The target is dehydrogenase/reductase SDR family member 4.

Target sequence: MSTKLNGKVAVITASTEGIGLAIAKRLASDGASVVISSRKLKKVTKAVDLLKKMGYQQVYGCRCHIGVAEDRKNLFRETMSIFGRIDIFVSNAAVNPFLGKILDCPQQVWDKIFDINVRAPFLMVKDAVPLIKKSQGGSVVFISSVAAYNPMRKIGAYSVSKTALLGLTKVLSQSLIEDNIRVNCVAPGVVETKSSRTIIAGNKTILEEIPLNRVAAPEEIAAVVSFLVSDDASYVSGETVTVAGGMISHL

Starting nanobody, numbered sequentially along the chain: EVQLQASGGGLVQAGGSLRLSCAASGSFIGIVQWAWYRQSPGKERELVAKSTSRGTSYADSVKGRFTISNDAAKNTVDLQMNSLKPEDTAVYYCNALPIIFAYGDLWLDSVWGQGTQVTVSS

Modelled complex:
Amino acid sequence: MSTKLNGKVAVITASTEGIGLAIAKRLASDGASVVISSRKLKKVTKAVDLLKKMGYQQVYGCRCHIGVAEDRKNLFRETMSIFGRIDIFVSNAAVNPFLGKILDCPQQVWDKIFDINVRAPFLMVKDAVPLIKKSQGGSVVFISSVAAYNPMRKIGAYSVSKTALLGLTKVLSQSLIEDNIRVNCVAPGVVETKSSRTIIAGNKTILEEIPLNRVAAPEEIAAVVSFLVSDDASYVSGETVTVAGGMISHL
Amino acid sequence: EVQLQASGGGLVQAGGSLRLSCAASGSFIGIVQWAWYRQSPGKERELVAKSTSRGTSYADSVKGRFTISNDAAKNTVDLQMNSLKPEDTAVYYCNALPIIFAYGDLWLDSVWGQGTQVTVSS
């Protein structure tokens, strides 16, 4: 479709399903070589096969649990072995193993949420930066959530962890100026499944919280990531772009 | 995973009443729309009633006779069916659009309950 990312190599975490897969598909369609990763090798293999069937041959898969240091290092090592460079890192992995009031969140669950949603993304950037510098710069994108701005009662710890990514984006964007690495964030709203799209395609569902009166397709989130990592966004760094149909549009 | 359990169908004489109920269980943040659909033999499934935070709506054929209501605390939706006619005979399905957490993000999903037979004899 586009040649904007020809010659670029992108690593996307949690990219075997959902928004991460949509990002991987979009960056591949823009000409990037993409590394697919998630905790389960079977899902990695399936996602790689899917992209190759779509005609994208510069696709590699690597099992990676981002909470495990050796897995994080191995992901970048294998990327360098296969493609010889890293230009783009998209941090999409996140967990939320608890639904309930924030004060009912067990300590171990809180620790897990922050370990995966905040600590691991930071450590992966720390591991990736020396490699991206070898490419004479590049781009990092964190995938946050509208919950970072409008925390939700049943996902309180998750919401706080996504707010932390906004601050991490700003600090890293300042710290990586000399390395020619831009750092931005995308905060998605609610996204449709195939099942829900079928129901709402012929009948509008009124979601009062969303001025555009619909939820997003995963491809609409991926489109913003594609822009942010491209040269068209050369003057965009340290920003969080909400992609939520106006859900949290405030001054 | 979100599951819907429907109940309350059966056989009733024309002019009678039935109340259908549907309960949601599983892992979800909230339900933004409830709906009842029905399907008669040889016909497509049709929307009967829906409920959102903006209000309720009904198919013309049931307006004034059927009432949809939900209970957010119990995660249930009901369809009160009054003045039943033989043409209301169908399999009734509940549908919900929950907001769920999956793959690291928030998703609007669509889930269906099992059908429940409503038969209206003359």
């Amino acid at each position: 479709m586009s040649t904007k990312l020809n010659g670029k190599v992108a690593v996307i975490t949690a990219s075997t399903e959902g928004i991460g897969l949509a990002i991987a598909k979009r960056l591949a369609s823009d000409g990037a070589s993409v590394v697919i990763s998630s905790r389960k090798l079977k899902k990695v293999t399936k996602a790689v096969d899917l992209l190759k069937k779509m005609g994208y041959q510069q696709v590699y898969g690597c099992r990676c649990h981002i909470g495990v240091a050796e897995d994080r290092k191995n992901l970048f090592r294998e990327t360098m072995s296969i493609f010889g460079r890293i230009d783009i890192f998209v941090s999409n992995a996140a967990v939320n193993p608890f639904l309930g009031k924030i004060l009912d969140c067990p300590q171990q669950v809180w620790d897990k949420i922050f370990d995966i949603n905040v600590r691991a993304p930071f450590l992966m950037v720390k591991d990736a930066v020396p490699l991206i510098k070898k490419s004479q710069g590049g781009s990092v994108v964190f995938i946050s959530s509208v919950a970072a701005y409008n925390p939700m009662r049943k996902i309180g710890a998750y919401s706080v962890s996504k707010t932390a990514l906004l601050g991490l984006t700003k600090v890293l964007s300042q710290s990586l100026i000399e390395d020619n690495i831009r750092v931005n964030c995308v905060a998605p709203g609610v996204v449709e499944t195939k099942s829900s799209r079928t129901i709402i395609a012929g009948n509008k569902t009124i979601l009062e919280e969303i001025p555009l009166n619909r939820v997003a397709a995963p491809e609409e989130i991926a489109a913003v990531v594609s822009f942010l990592v491209s040269d068209d966004a050369s003057y965009v760094s340290g920003e969080t772009v909400t992609v939520a149909g106006g859900m949290i549009s405030h001054l | 995973e979100v599951q819907l359990q429907a109940s309350g169908g059966g056989l009733v004489q024309a002019g009678g009443s039935l109340r259908l109920s549907c309960a949601a269980s599983g892992s979800f943040i909230g339900i933004v729309q409830w709906a009842w659909y029905r399907q008669s033999p040889g016909k497509e499934r049709e929307l009967v009633a829906k409920s959102t935070s903006r209000g309720t709506s009904y198919a013309d054929s049931v307006k004034g006779r059927f009432t949809i209501s939900n209970d957010a605390a119990k995660n249930t939706v009901d369809l009160q069916m009054n003045s039943l006619k033989p043409e209301d005979t169908a399999v009734y399905y509940c549908n919900a659009l929950p907001i769920i957490f999956a793959y690291g993000d928030l998703w609007l999903d669509s889930v269906w309950g099992q059908g429940t037979q409503v038969t209206v004899s003359s």

Every structure and every effect on binding described here is a computational prediction, not a measurement.

## Design 1: positions 29, 95 and 99

For the variant with phenylalanine in place of Ile29 in CDR1 and serines in place of Asn95 and Ile99 in CDR3, predicted affinity declines steeply. In the parent, here the starting nanobody, Ile29 rests against target Ile155 and hydrogen-bonds through its backbone to Lys154, while the other two residues only graze the target. The variant cannot be placed reliably, and no single substitution can be blamed.

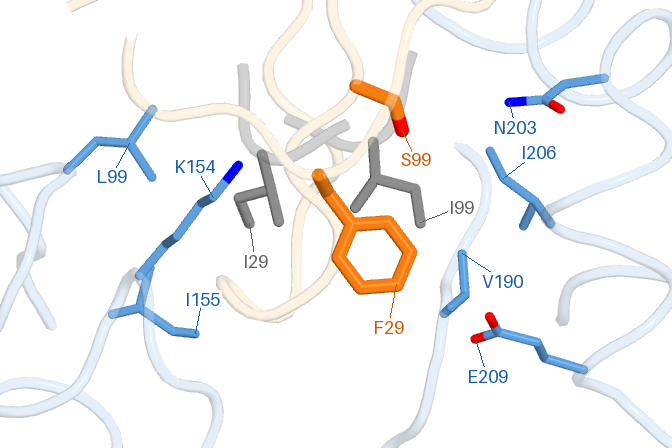
Phenylalanine in place of Ile29 and serine in place of Ile99, with old side chains gray, new ones orange, and target residues including Lys154, Ile155 and Val190 blue. Only one of the repeated predictions is pictured each time, with dashes for its possible hydrogen bonds; the description keeps to bonds found in a majority of the models.

## Design 2: position 103

In this binder, aspartate in place of Tyr103 in CDR3 reduces predicted binding. The tyrosine lies against target Glu17 and Gly18. Aspartate brings a negative charge close to that glutamate, so repulsion is a likely cause. Binder Gln33 also loses its hydrogen bond to target Thr205.

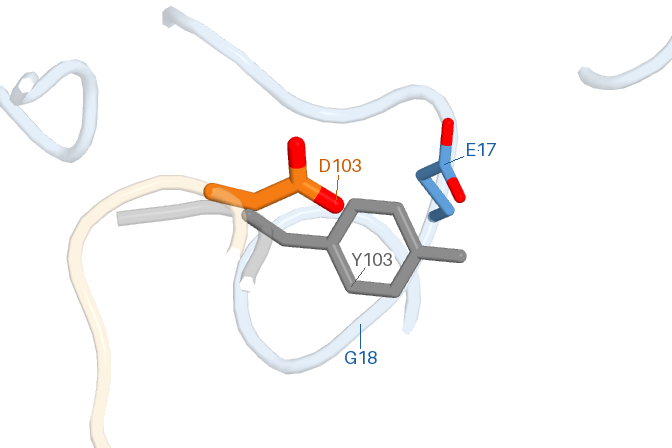
Aspartate in place of Tyr103, with target Glu17 and Gly18.

## Design 3: position 108

With arginine in place of Leu108 in CDR3, much of the predicted affinity is lost. The leucine's backbone hydrogen-bonds to target Val191, Thr193 and Ser196, and its side chain meets Val215. The variant has no dependable binding geometry, perhaps because a long, charged side chain suits this nonpolar contact poorly and disturbs the backbone pairing.

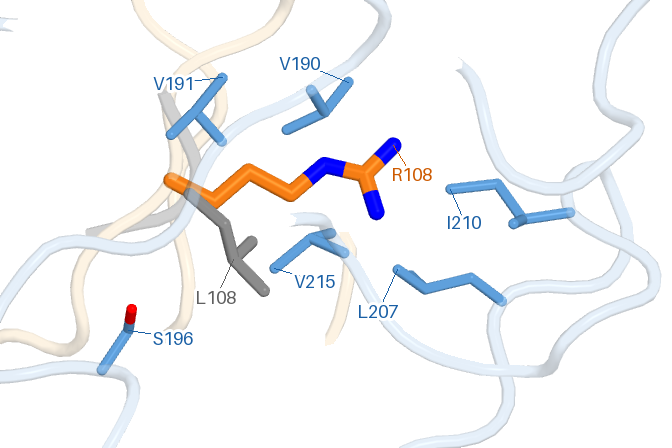
Arginine in place of Leu108, overlaid on the parent's pose near target Val191, Ser196 and Val215.

## Design 4: positions 32, 54 and 101

Carrying leucine in place of Val32, phenylalanine in place of Arg54 and tyrosine in place of Phe101, one in each CDR, the binder is predicted to be severely impaired relative to the parent. Originally, Val32 touches target Leu207, Arg54 touches Glu208, and Phe101 nestles among Val95, Asn96 and Tyr158. The new complex is too uncertain to show which substitution does the harm.

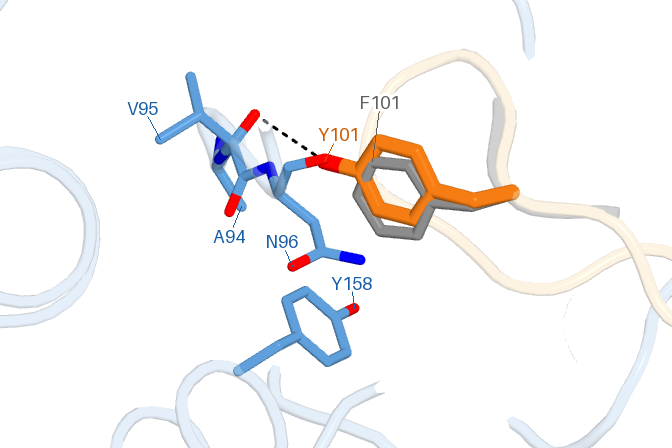
Tyrosine in place of Phe101, with target Val95, Asn96 and Tyr158.

## Design 5: positions 29, 101 and 109

Summed up briefly, the prediction for glutamine in place of Ile29, tyrosine in place of Phe101 and asparagine in place of Asp109 is much worse. The parent's Asp109, in CDR3, hydrogen-bonds to target Thr193; the variant's contacts cannot be read with confidence. Tyr101 recurs from design 4, which casts suspicion on its added hydroxyl, but neither design isolates it.

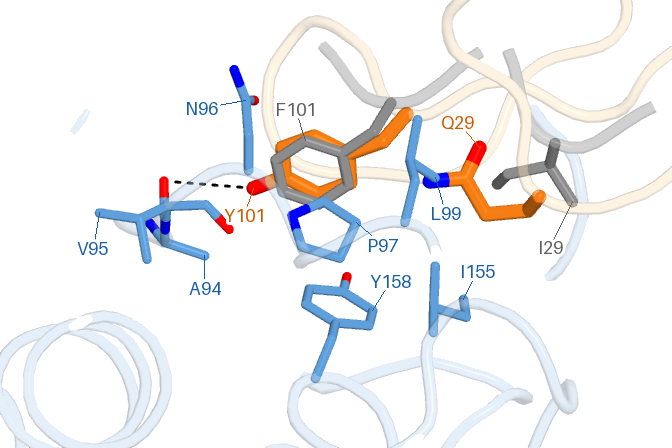
Tyrosine in place of Phe101 and glutamine in place of Ile29, with target Asn96, Ile155 and Tyr158.

## Design 6: position 106

For the variant with phenylalanine in place of Leu106 in CDR3, computed affinity falls sharply. The leucine fits among target Met152, Ile155 and Val190, pairing its backbone with that of Val191. No trustworthy arrangement emerges with phenylalanine, whose rigid ring may be the wrong shape despite being hydrophobic.

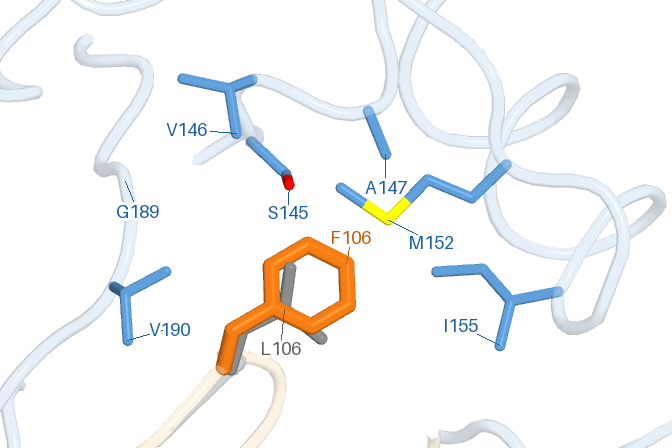
Phenylalanine in place of Leu106, with target Met152, Ile155 and Val190.

## Design 7: position 54

In this binder, tyrosine in place of Arg54 in CDR2 does not appreciably alter predicted binding. Tyrosine keeps the contact with target Glu208 and adds a hydrogen bond to Glu209. Binder Val32 reaches target Ile206, but binder Gln33 lets go of Thr205. Gains and losses may cancel, and the parent stays.

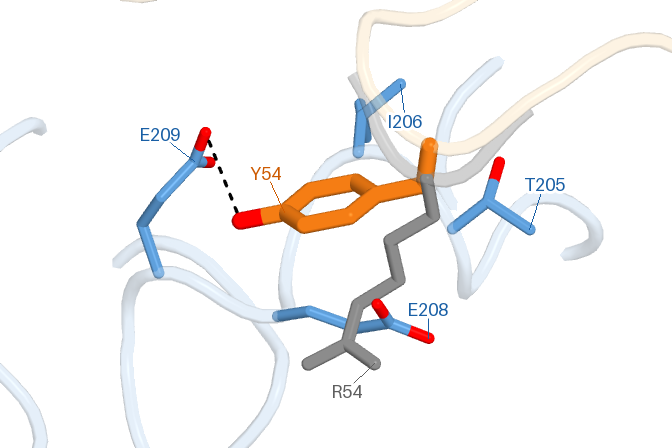
Tyrosine in place of Arg54, with target Glu208 and Glu209.

## Design 8: position 106

As a result of glutamine in place of Leu106, a great deal of modelled affinity is lost. The variant's placement is unreliable, but in the parent's arrangement a polar amide would sit among nonpolar target Met152, Ile155 and Val190. Together with design 6, this suggests that both shape and hydrophobicity matter here.

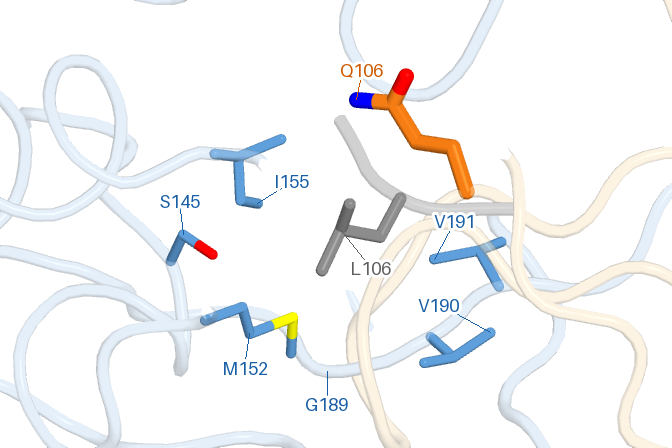
Glutamine in place of Leu106, overlaid on the parent's pose near target Met152, Ile155 and Val190.

## Design 9: position 53

Carrying tyrosine in place of Ser53 in CDR2, the binder is essentially unchanged in predicted binding. Serine only brushes target Glu208, whereas the ring spreads along the loop from Thr205 to Glu208. Binder Ile99 also gains contact with target Leu207, but binder Gln33 and Arg54 lose Thr205 and Glu208, respectively. The ring seems merely to trade contacts, and it is not kept.

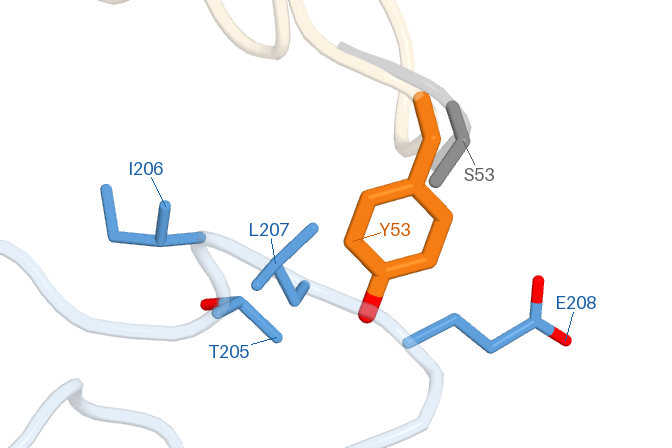
Tyrosine in place of Ser53, with target Thr205 through Glu208.

## Design 10: positions 101 and 106

In short, alanines in place of Phe101 and Leu106 are predicted to be far worse. Methyl groups probably cannot fill the space the larger side chains occupy beside target Tyr158 and Met152. No convincing complex is found, and the two effects cannot be separated.

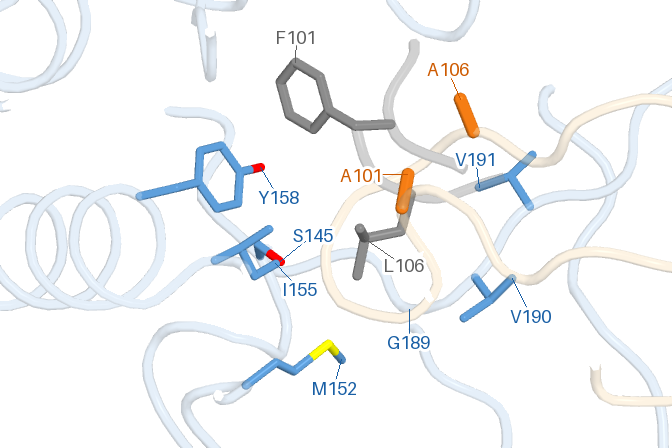
Alanines in place of Phe101 and Leu106, overlaid on the parent's pose near target Met152, Tyr158 and Val190.

## Design 11: positions 101 and 107

For the variant with leucine in place of Phe101 and tyrosine in place of Trp107, both in CDR3, predicted affinity improves. Leu101 keeps target Asn96 and Tyr158 while exchanging Val95 for Ile155. Tyr107 covers less of the target than tryptophan, but retains Gly18, Val191 and Thr193 and adds a hydrogen bond to the backbone of Ile19.

Elsewhere, binder Tyr103 gains a hydrogen bond to target Glu17 and leaves Gly18, while binder Gln33 fits less closely against Thr205. Either substitution could supply the benefit, and both enter the new parent.

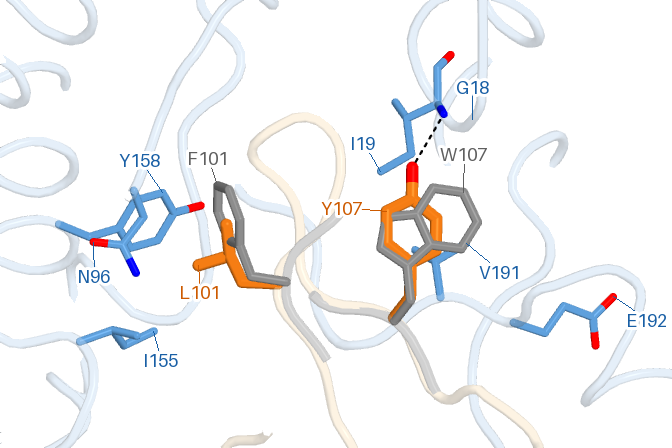
Tyrosine in place of Trp107 and leucine in place of Phe101, with target Ile19, Asn96, Ile155 and Tyr158.

## Design 12: positions 54, 103 and 105

In this binder, lysine in place of Arg54, phenylalanine in place of Tyr103 and glutamine in place of Asp105 together boost predicted binding. Arg54 touches target Ile206 in the current parent, and lysine also reaches the oppositely charged Glu208. Phe103 stays against target Glu17 without the hydrogen bond. Gln105, in CDR3, keeps target Ile19 and adds a hydrogen bond to the backbone of Ser144.

A longer, neutral amide may suit that spot better than a carboxylate, though its contribution is not isolated. All three substitutions carry forward.

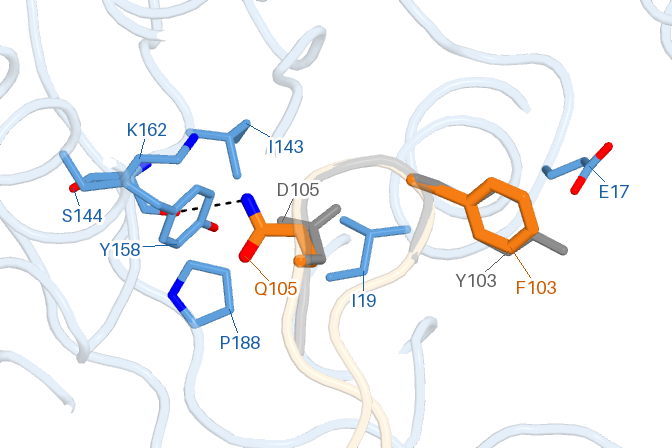
Glutamine in place of Asp105 and phenylalanine in place of Tyr103, with target Glu17, Ile19 and Ser144.

## Design 13: position 27

With glycine in place of Ser27 in CDR1, computed affinity is neither noticeably gained nor lost. Either residue only skims target Leu99, so the side chain probably contributes little. The parent keeps its serine.

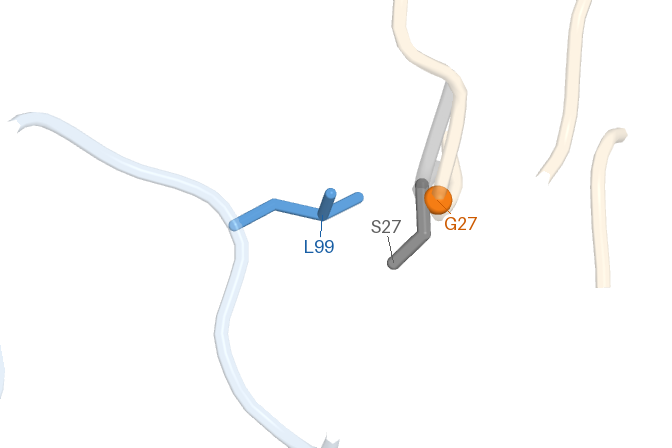
Glycine in place of Ser27, with target Leu99.

## Design 14: position 97

Carrying aspartate in place of Leu97 in CDR3, the binder improves on the parent in predicted binding. Leucine touches target Ile199 and Thr205; aspartate gives up Ile199 but hydrogen-bonds to Thr205. Binder Gln33 shifts its hydrogen bonding from Thr205 to target Asn203 and the Ile206 backbone. In the framework, Tyr37 meets target Ile200 while Trp112 leaves Ile199. This rearranged polar network plausibly explains the gain, and the substitution is kept.

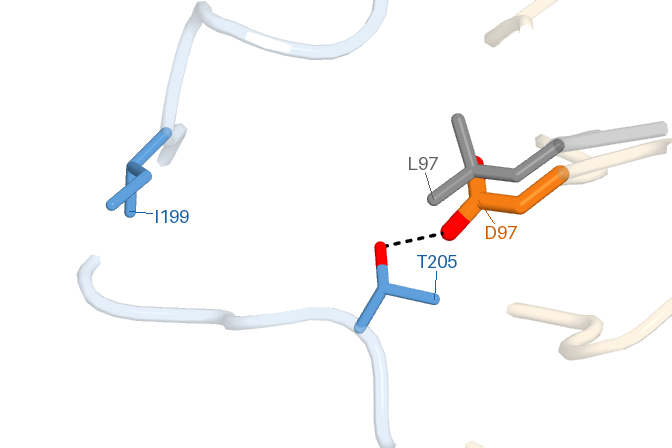
Aspartate in place of Leu97, with target Ile199 and Thr205.

Design 14 is the best overall, combining the substitutions of designs 11, 12 and 14, and is predicted to bind far better than the starting nanobody.

Its sequence: EVQLQASGGGLVQAGGSLRLSCAASGSFIGIVQWAWYRQSPGKERELVAKSTSKGTSYADSVKGRFTISNDAAKNTVDLQMNSLKPEDTAVYYCNADPIILAFGQLYLDSVWGQGTQVTVSS

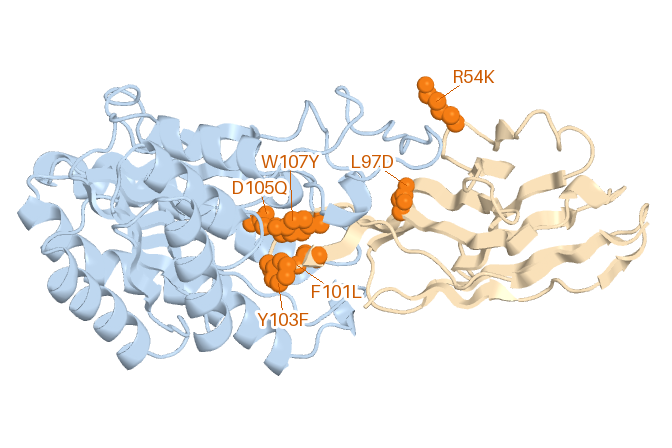
The whole final complex, with the target pale blue, the binder pale orange, and side chains that differ from the start as orange spheres.

## What the target wants

The predictions favor an interface carried by CDR3, with leucines at 106 and 108 meeting nonpolar target residues while their backbones pair with the target's loop around Val191. Around them, they favor leucine at 101 together with tyrosine at 107, and an uncharged ring at 103 together with glutamine at 105 and, in CDR2, lysine at 54. Facing the target's Asn203 to Ile206 loop, they favor hydrogen-bonding partners such as aspartate at 97.

They argue against a negative charge at 103, arginine at 108, and an aromatic or polar replacement at 106. Adding a tyrosine at 53 or 54 brings new contacts but no predicted advantage.